# Reshaping a nanobody interface against a response regulator domain

The target was a response regulatory domain-containing protein from Sphingobacteriales, possibly just one domain of the full protein.

Target sequence: MRNKVLVIEDEPIIGEMMCILLEMEGYKVVSLSDTAWARRKLEANDIALVMLDLNLGGENGQSMCSYIKQQPDFKDIPVILVSGSTDLEKIAADCGADDYLAKPFDLKDFVSKVNKWTGAGAAA

Starting nanobody (VHH), 116 residues: EVQLVESGGGLVQAGGSLGLSCSASGLTDGILSMGWYRQAPGKQREFVARIFGENITLYADTVKGRFTISRDNAKNTVYLQMNSLKPEDTAVYYCSSVKWDGNEYWGQGTLVTVSS

Here is the predicted structure of the unmutated complex.
């Protein structure tokens, strides 16, 4: 059963929080602070879900989401965008993200979204 | 404006216990976490404990199992219960708060001295 979640978040404290929440729910976490190694981690791990922050220290996570959704090997992996951006819903639609989560978010909403896309027969 | 005020510091014998509190005033929406750091004389400030919401906690390895962080969100107060204290725990303890926008706030610190 796939239970690995890839978290891409450049704010260390937010990243720590996400990792703790996921581990408490029984997920294994692969964590990155930018997109440089994202393809390699996707290739090397059986990733069930990607949590992707839009604002990655001067990078735009939108292009990483588009990349994932354009790759035959990765396009079926659910991607949840995370951001404080006011246009998050539109950006998610534009890059093909499966869902989004606005900052600041409720910790229970985070867990609910993750469980929806990993364990509840999301998509297909 | 956010102000953090620590209290509860003092002198305690090794093996003893001490409770710290930190009251926050001027807090608005957007608090991500509250936590504790410490700085021993001549040392760099180091992480002790952090709490997200009411019950999601993280501890430094050196205090895990001995210290407990907790929070009263209604009062915007964070606590650090320190048990089985060692002389190595002697430091100025600082309360911290981090907002979702990345801004950090710090108290002035409270001194904890653990005598052998």
């Amino acid at each position: 059963m796939r239970n690995k979640v890839l978290v891409i978040e450049d704010e260390p404290i937010i990243g720590e929080m996400m990792c703790i929440l996921l581990e408490m729910e029984g997920y294994k976490v692969v964590s990155l602070s930018d997109t440089a190694w994202a393809r390699r981690k996707l290739e090397a791990n059986d990733i069930a879900l990607v949590m992707l922050d839009l604002n990655l220290g001067g990078e735009n996570g939108q292009s990483m989401c588009s990349y994932i959704k354009q790759q035959p090997d990765f396009k079926d992996i659910p991607v949840i965008l995370v951001s404080g951006s006011t246009d998050l819903e539109k950006i998610a639609a534009d890059c093909g993200a499966d869902d989004y989560l606005a900052k600041p978010f409720d910790l229970k909403d985070f867990v609910s979204k993750v469980n929806k896309w990993t364990g509840a027969g999301a998509a297909a | 404006e956010v102000q953090l005020v620590e209290s509860g510091g003092g002198l305690v014998q090794a093996g003893g216990s001490l409770g710290l509190s930190c009251s926050a005033s001027g807090l608005t929406d957007g608090i991500l976490s509250m936590g504790w750091y410490r700085q021993a004389p001549g040392k760099q400030r180091e992480f002790v404990a952090r709490i997200f919401g009411e019950n999601i906690t993280l501890y430094a390895d050196t205090v895990k199992g001995r210290f407990t962080i907790s929070r009263d969100n209604a009062k915007n107060t964070v606590y650090l219960q320190m048990n089985s204290l060692k002389p190595e725990d002697t430091a100025v303890y600082y309360c911290s708060s981090v907002k979702w926008d990345g801004n950090e706030y710090w108290g002035q610190g409270t001194l904890v001295t653990v005598s052998s």

Residues are numbered sequentially along each chain, without an antibody numbering scheme. All the structures and effects described here were computed from models of the interface, and none was measured.

The site centred on a largely hydrophobic helical stretch of the target: I13, I14, E16, M17, I20, L21 and M24. Around it lay the target's loop residues E11, K103, P104, F105 and D106, and helical L107.

In the starting model, the nanobody's CDR1 placed L32 against target I13, I14 and M17. From CDR2, R50 touched target I13 and formed a salt bridge with E16, while F52 covered target I13 and M17. In the same loop, I56 met target I20, L21 and M24, and L58 met target E16 and I20. From CDR3, V98 touched target I13, and W100 spanned target I14, M17, K103, P104 and F105. Each step made one or two replacements in the running best and was compared with it.

## 1. L32->Q

L32->Q, in CDR1, was predicted to bind far more weakly than the starting design. The leucine had rested against target I13, I14 and M17, and with glutamine the nanobody could no longer be placed reliably. These nonpolar side chains offer an amide little to hydrogen-bond with, so burying it there was probably costly.

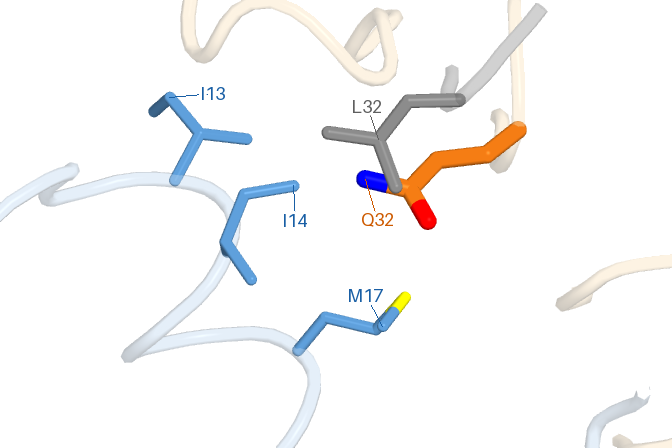
L32->Q beside target I13, I14 and M17, with the old side chain in gray, the new one in orange and the target's residues in blue. Each close-up shows one of several predicted models, with close polar atoms joined by dashes; the text counts only contacts that most of the models share.

## 2. I56->F + W100->V

Combining I56->F in CDR2 with W100->V in CDR3 was expected to reduce affinity sharply. No dependable binding mode emerged. Valine is much too small to cover tryptophan's span from target I14 and M17 to the K103–F105 loop, and phenylalanine may have fitted poorly against target I20, L21 and M24. Either replacement could have been responsible.

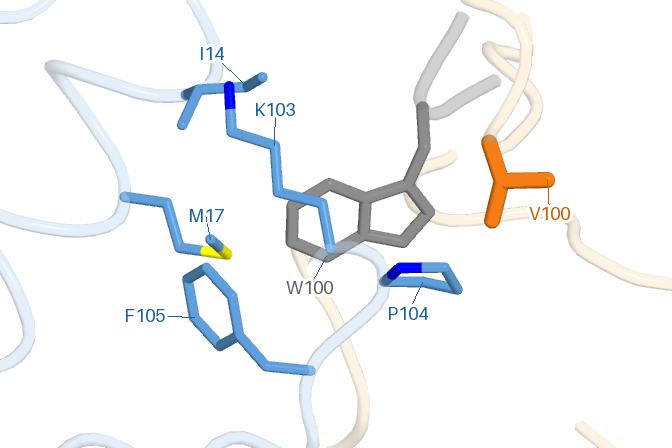
W100->V near target I14, M17, K103, P104 and F105, with the variant laid onto the earlier design's pose.

## 3. F52->M

F52->M left predicted binding about the same. Methionine kept this CDR2 position in contact with target I13 and M17, and the binder's I56 additionally reached target L107. A sizeable hydrophobic chain seemed able to stand in for the ring. With no clear gain, the starting design remained the running best.

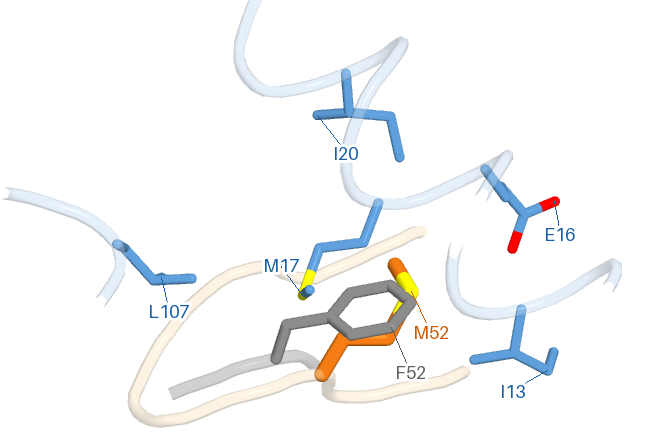
F52->M among target I13, E16, M17, I20 and L107.

## 4. L32->M + R50->F

The pair L32->M + R50->F came out behind in the prediction. The nanobody adopted a different pose, in which neither new residue held a consistent contact. Gone were leucine's contacts with target I13, I14 and M17, and arginine's with I13 and E16. Phenylalanine cannot form a salt bridge, which may have helped unseat the binder, although the methionine could also have contributed.

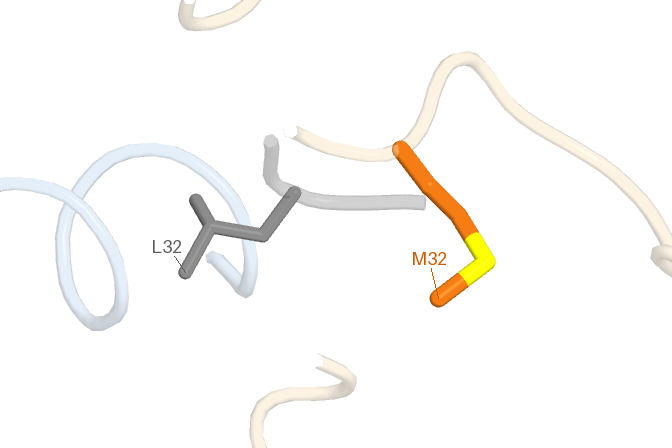
L32->M with the old binder laid onto the new pose, where no target residue is close enough to be drawn.

## 5. L32->F + R50->G

L32->F + R50->G was predicted to impair binding severely. The position of the nanobody became too uncertain to assign contacts. Glycine removed the side chain that had paired with target E16, while phenylalanine put a rigid ring where leucine had fitted against target I13, I14 and M17. Lost charge pairing and crowding were both plausible causes.

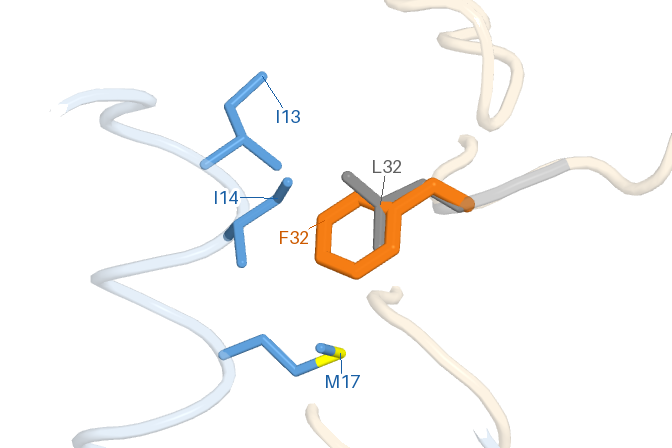
L32->F near target I13, I14 and M17, with the variant laid onto the earlier design's pose.

## 6. G53->F

G53->F, in CDR2, was expected to enhance affinity. Glycine had made no lasting contact, whereas the new ring lay against target M17 and L107, probably covering hydrophobic surface that had gone unused. Its neighbours adjusted: the binder's I56 exchanged target I20 and L21 for L107, and its L32 lost target I13. This design became the running best.

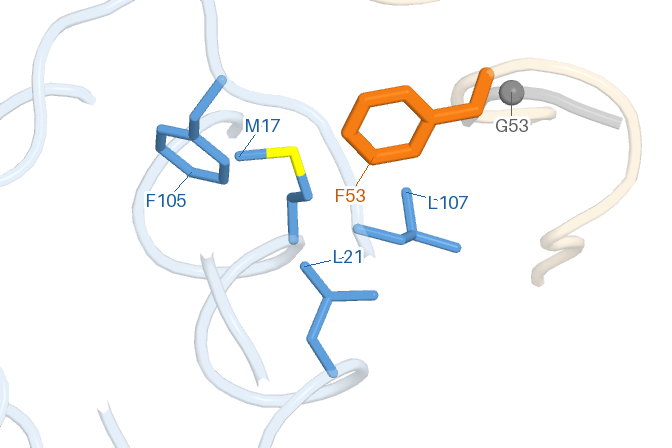
G53->F beside target M17, L21, F105 and L107.

## 7. F52->S

With F52->S, the nanobody was predicted to bind much more weakly. Phenylalanine had covered target I13, M17 and I20 in the running best, and the serine variant gave no trustworthy pose. Since methionine had been tolerated here, the likely requirement was hydrophobic bulk, which a short, polar serine cannot supply.

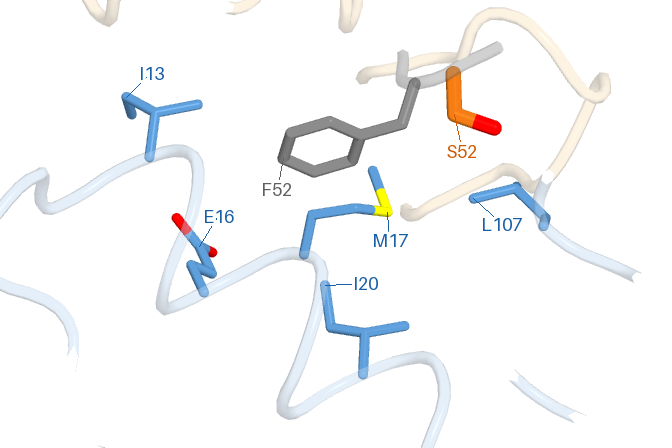
F52->S among target I13, E16, M17, I20 and L107.

## 8. L58->N

L58->N came out ahead in the prediction. This CDR2 leucine had leaned against target E16 and I20. Asparagine, of similar size, kept the I20 contact and added a hydrogen bond to E16, so an amide was probably a better neighbour for the carboxylate. Elsewhere, the binder's L32 regained target I13 and its F52 touched target E16, while its I56 lost target L107. N58 was carried forward alongside F53.

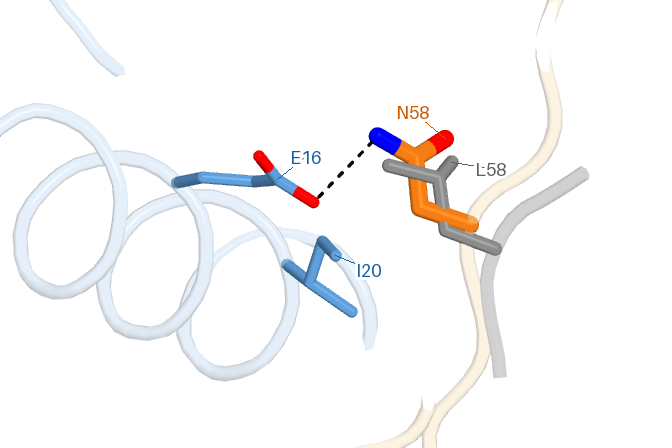
L58->N next to target E16 and I20.

## 9. L32->Y + N58->R

A large loss of affinity was expected for L32->Y + N58->R. Tyrosine retained target I14 and M17 but lost I13. Arginine stayed against target I20, yet gave up the hydrogen bond to E16 without forming a salt bridge in its place. The binder's F52 picked up target I20. Both new side chains were larger and may have fitted less well, but their effects could not be separated.

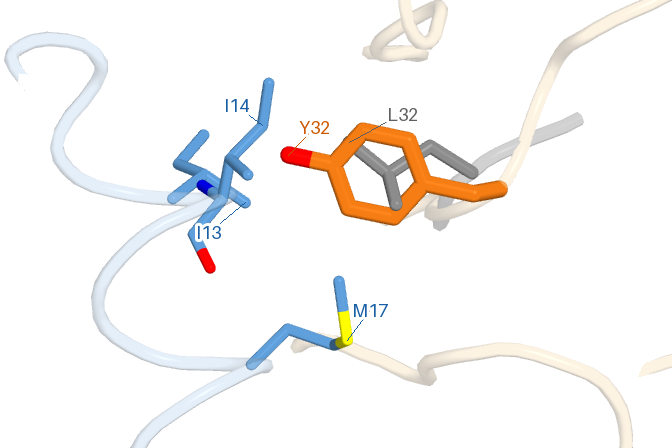
L32->Y beside target I13, I14 and M17.

## 10. F53->I

F53->I was roughly level with the running best in the prediction. Phenylalanine at this stage touched only target M17. Isoleucine reached both M17 and L107, and the binder's E54 and I56 also met target L107. The extra contacts brought no clear benefit, but the result suggested that position 53 could use an aliphatic side chain as well as a ring. F53 stayed.

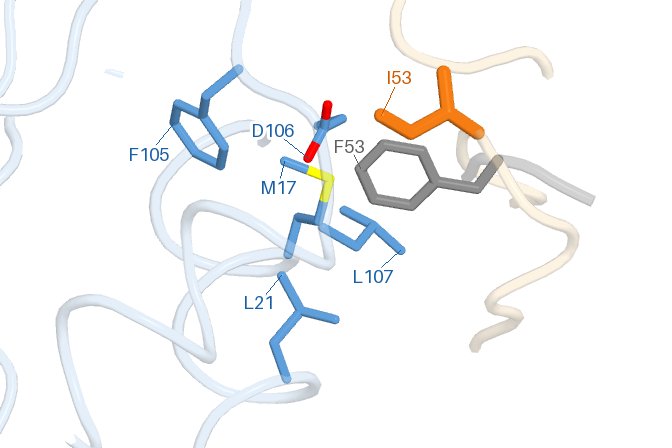
F53->I near target M17, L21, F105, D106 and L107.

## 11. W100->Y

W100->Y, in CDR3, was predicted to impair binding greatly. Tyrosine touched the same target residues as tryptophan had, namely M17, K103, P104 and F105, so the contacts alone did not explain the loss. Perhaps the larger indole covered this surface more completely, or the tyrosine hydroxyl sat unfavourably. W100 was kept.

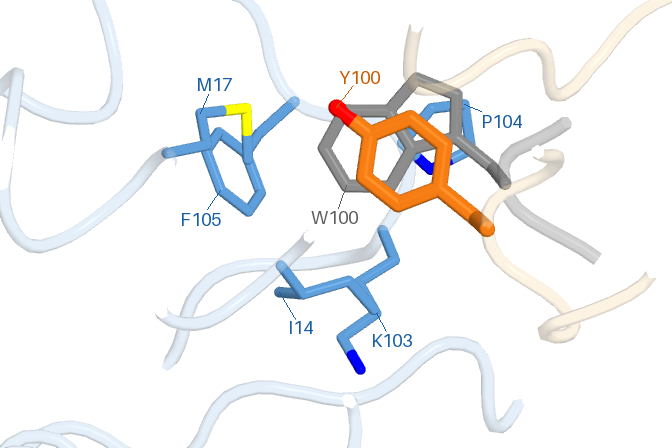
W100->Y against target I14, M17, K103, P104 and F105.

## 12. G30->S + V98->F

Together, G30->S in CDR1 and V98->F in CDR3 were predicted to improve binding. Position 30 made no consistent target contact before or after. At 98, valine had touched only target I13, whereas phenylalanine reached E11, I13 and I14, and the binder's L32 lost its own contacts with the two isoleucines. The ring may have covered that patch better, or serine may have steadied CDR1 by restricting its backbone. Both replacements entered the running best, with the credit unresolved.

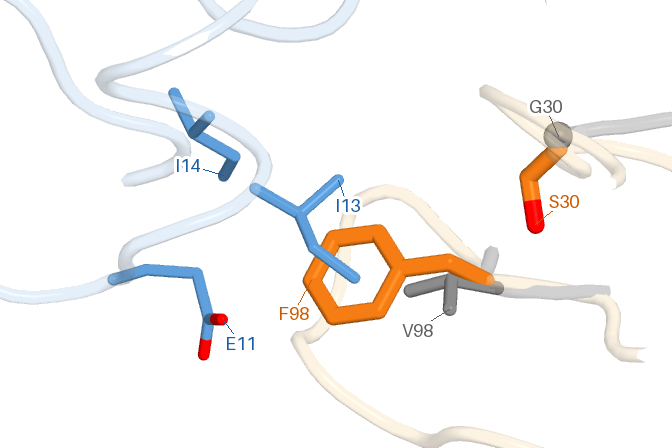
G30->S + V98->F, with target E11, I13 and I14 drawn.

## 13. L32->V + N58->R

The variant with L32->V + N58->R was predicted to bind more weakly. Valine touched target I14 as well as M17, leucine's only remaining partner. Arginine kept target E16 and I20, turning the hydrogen bond with E16 into a salt bridge. The binder's F52, F53 and W100 gained target I20, L21 and I14 respectively, while its I56 lost target L21. These mostly favourable-looking changes did not account for the decline, and neither replacement could be singled out.

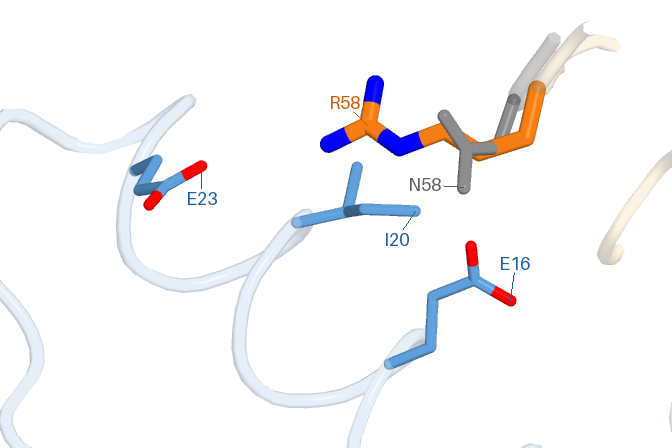
N58->R near target E16, I20 and E23.

## 14. F53->W

F53->W was expected to reduce affinity. Tryptophan kept the contact with target M17 and extended to D106, while the binder's L32 gained target I14 and its E54 gained target L107. Given that phenylalanine and isoleucine had both suited position 53, the indole may have been too large, or may have shielded the charged D106 from water without compensation.

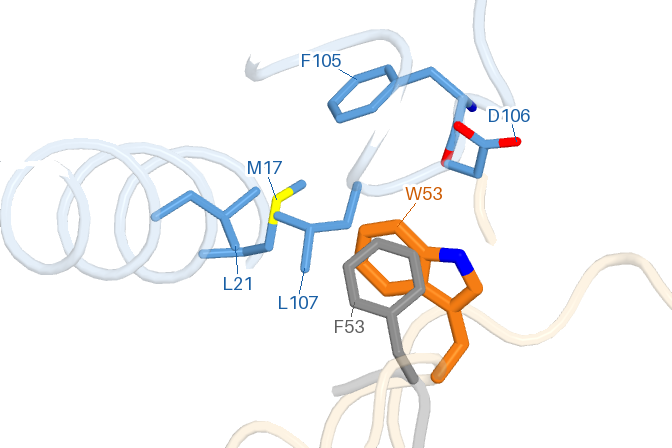
F53->W beside target M17, L21, F105, D106 and L107.

## 15. F98->S

F98->S made little difference to predicted binding. The ring's contacts with target E11, I13 and I14 shrank to a glancing touch on I13, but the binder's L32 recovered both isoleucines. Positions 32 and 98 thus appeared to share this patch, with leucine compensating when the ring was absent. That also cautioned against crediting the gain in step 12 to phenylalanine alone. The running best kept F98.

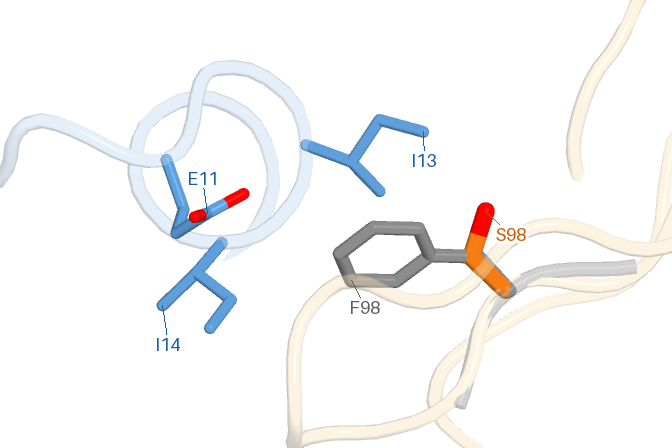
F98->S near target E11, I13 and I14.

## 16. L32->Y + R50->Y

L32->Y + R50->Y fell far behind in the prediction. The model settled on no reliable arrangement of the complex. Leucine had been touching target M17, and arginine had touched target I13 while pairing with E16. Losing that positive charge was a plausible cause, as was crowding by either ring, but the two replacements were again confounded.

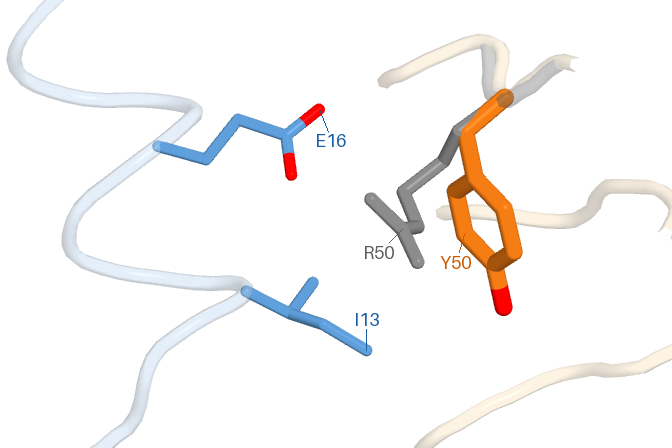
R50->Y near target I13 and E16, with the variant laid onto the earlier design's pose.

## What the predictions favour at this site

The best design overall came from step 12 and carried G30->S + G53->F + L58->N + V98->F. It was predicted to bind far more tightly than the start, with a confidently modelled interface.

Final sequence: EVQLVESGGGLVQAGGSLGLSCSASGLTDSILSMGWYRQAPGKQREFVARIFFENITNYADTVKGRFTISRDNAKNTVYLQMNSLKPEDTAVYYCSSFKWDGNEYWGQGTLVTVSS

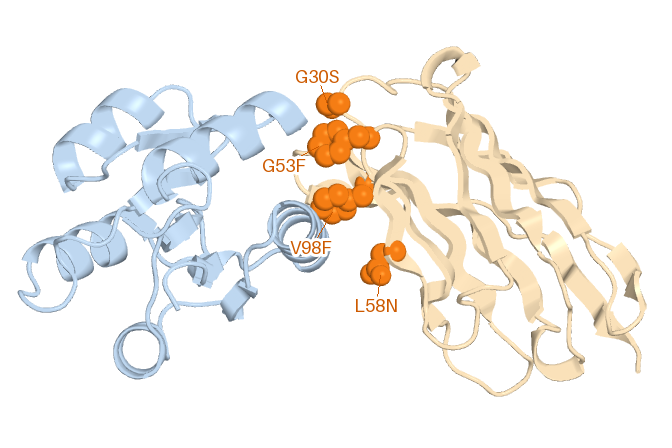
The whole final complex, with the target in pale blue, the binder in pale orange and the side chains that differ from the start as orange spheres.

The predictions favoured hydrophobic cover around target M17, which the binder's L32, F52, F53 and W100 all touched. Position 52 needed a substantial nonpolar side chain, with phenylalanine or methionine serving. Position 53 did best with phenylalanine or isoleucine, glycine apparently offering too little and tryptophan too much. At 100, tryptophan bridged target M17 and the K103–F105 loop, and even tyrosine was a poor substitute. Leucine was the safest choice at 32, although only glutamine was tested against it in isolation. The binder's I56 covered target I20, L21 and M24, but was never varied alone.

At target E16, the models favoured polar partners: a salt bridge from the binder's R50 and a hydrogen bond from its N58. Every variant that replaced R50 or put arginine at 58 fell behind, though each also changed L32. Position 98 was more forgiving, accepting phenylalanine or serine with S30 present.

Overall, the predictions favoured keeping L32, R50 and W100, filling position 53 with a moderately sized hydrophobe, and offering target E16 an amide from position 58. They argued against polar side chains at 32 or 52, a smaller residue at 100, and tryptophan at 53.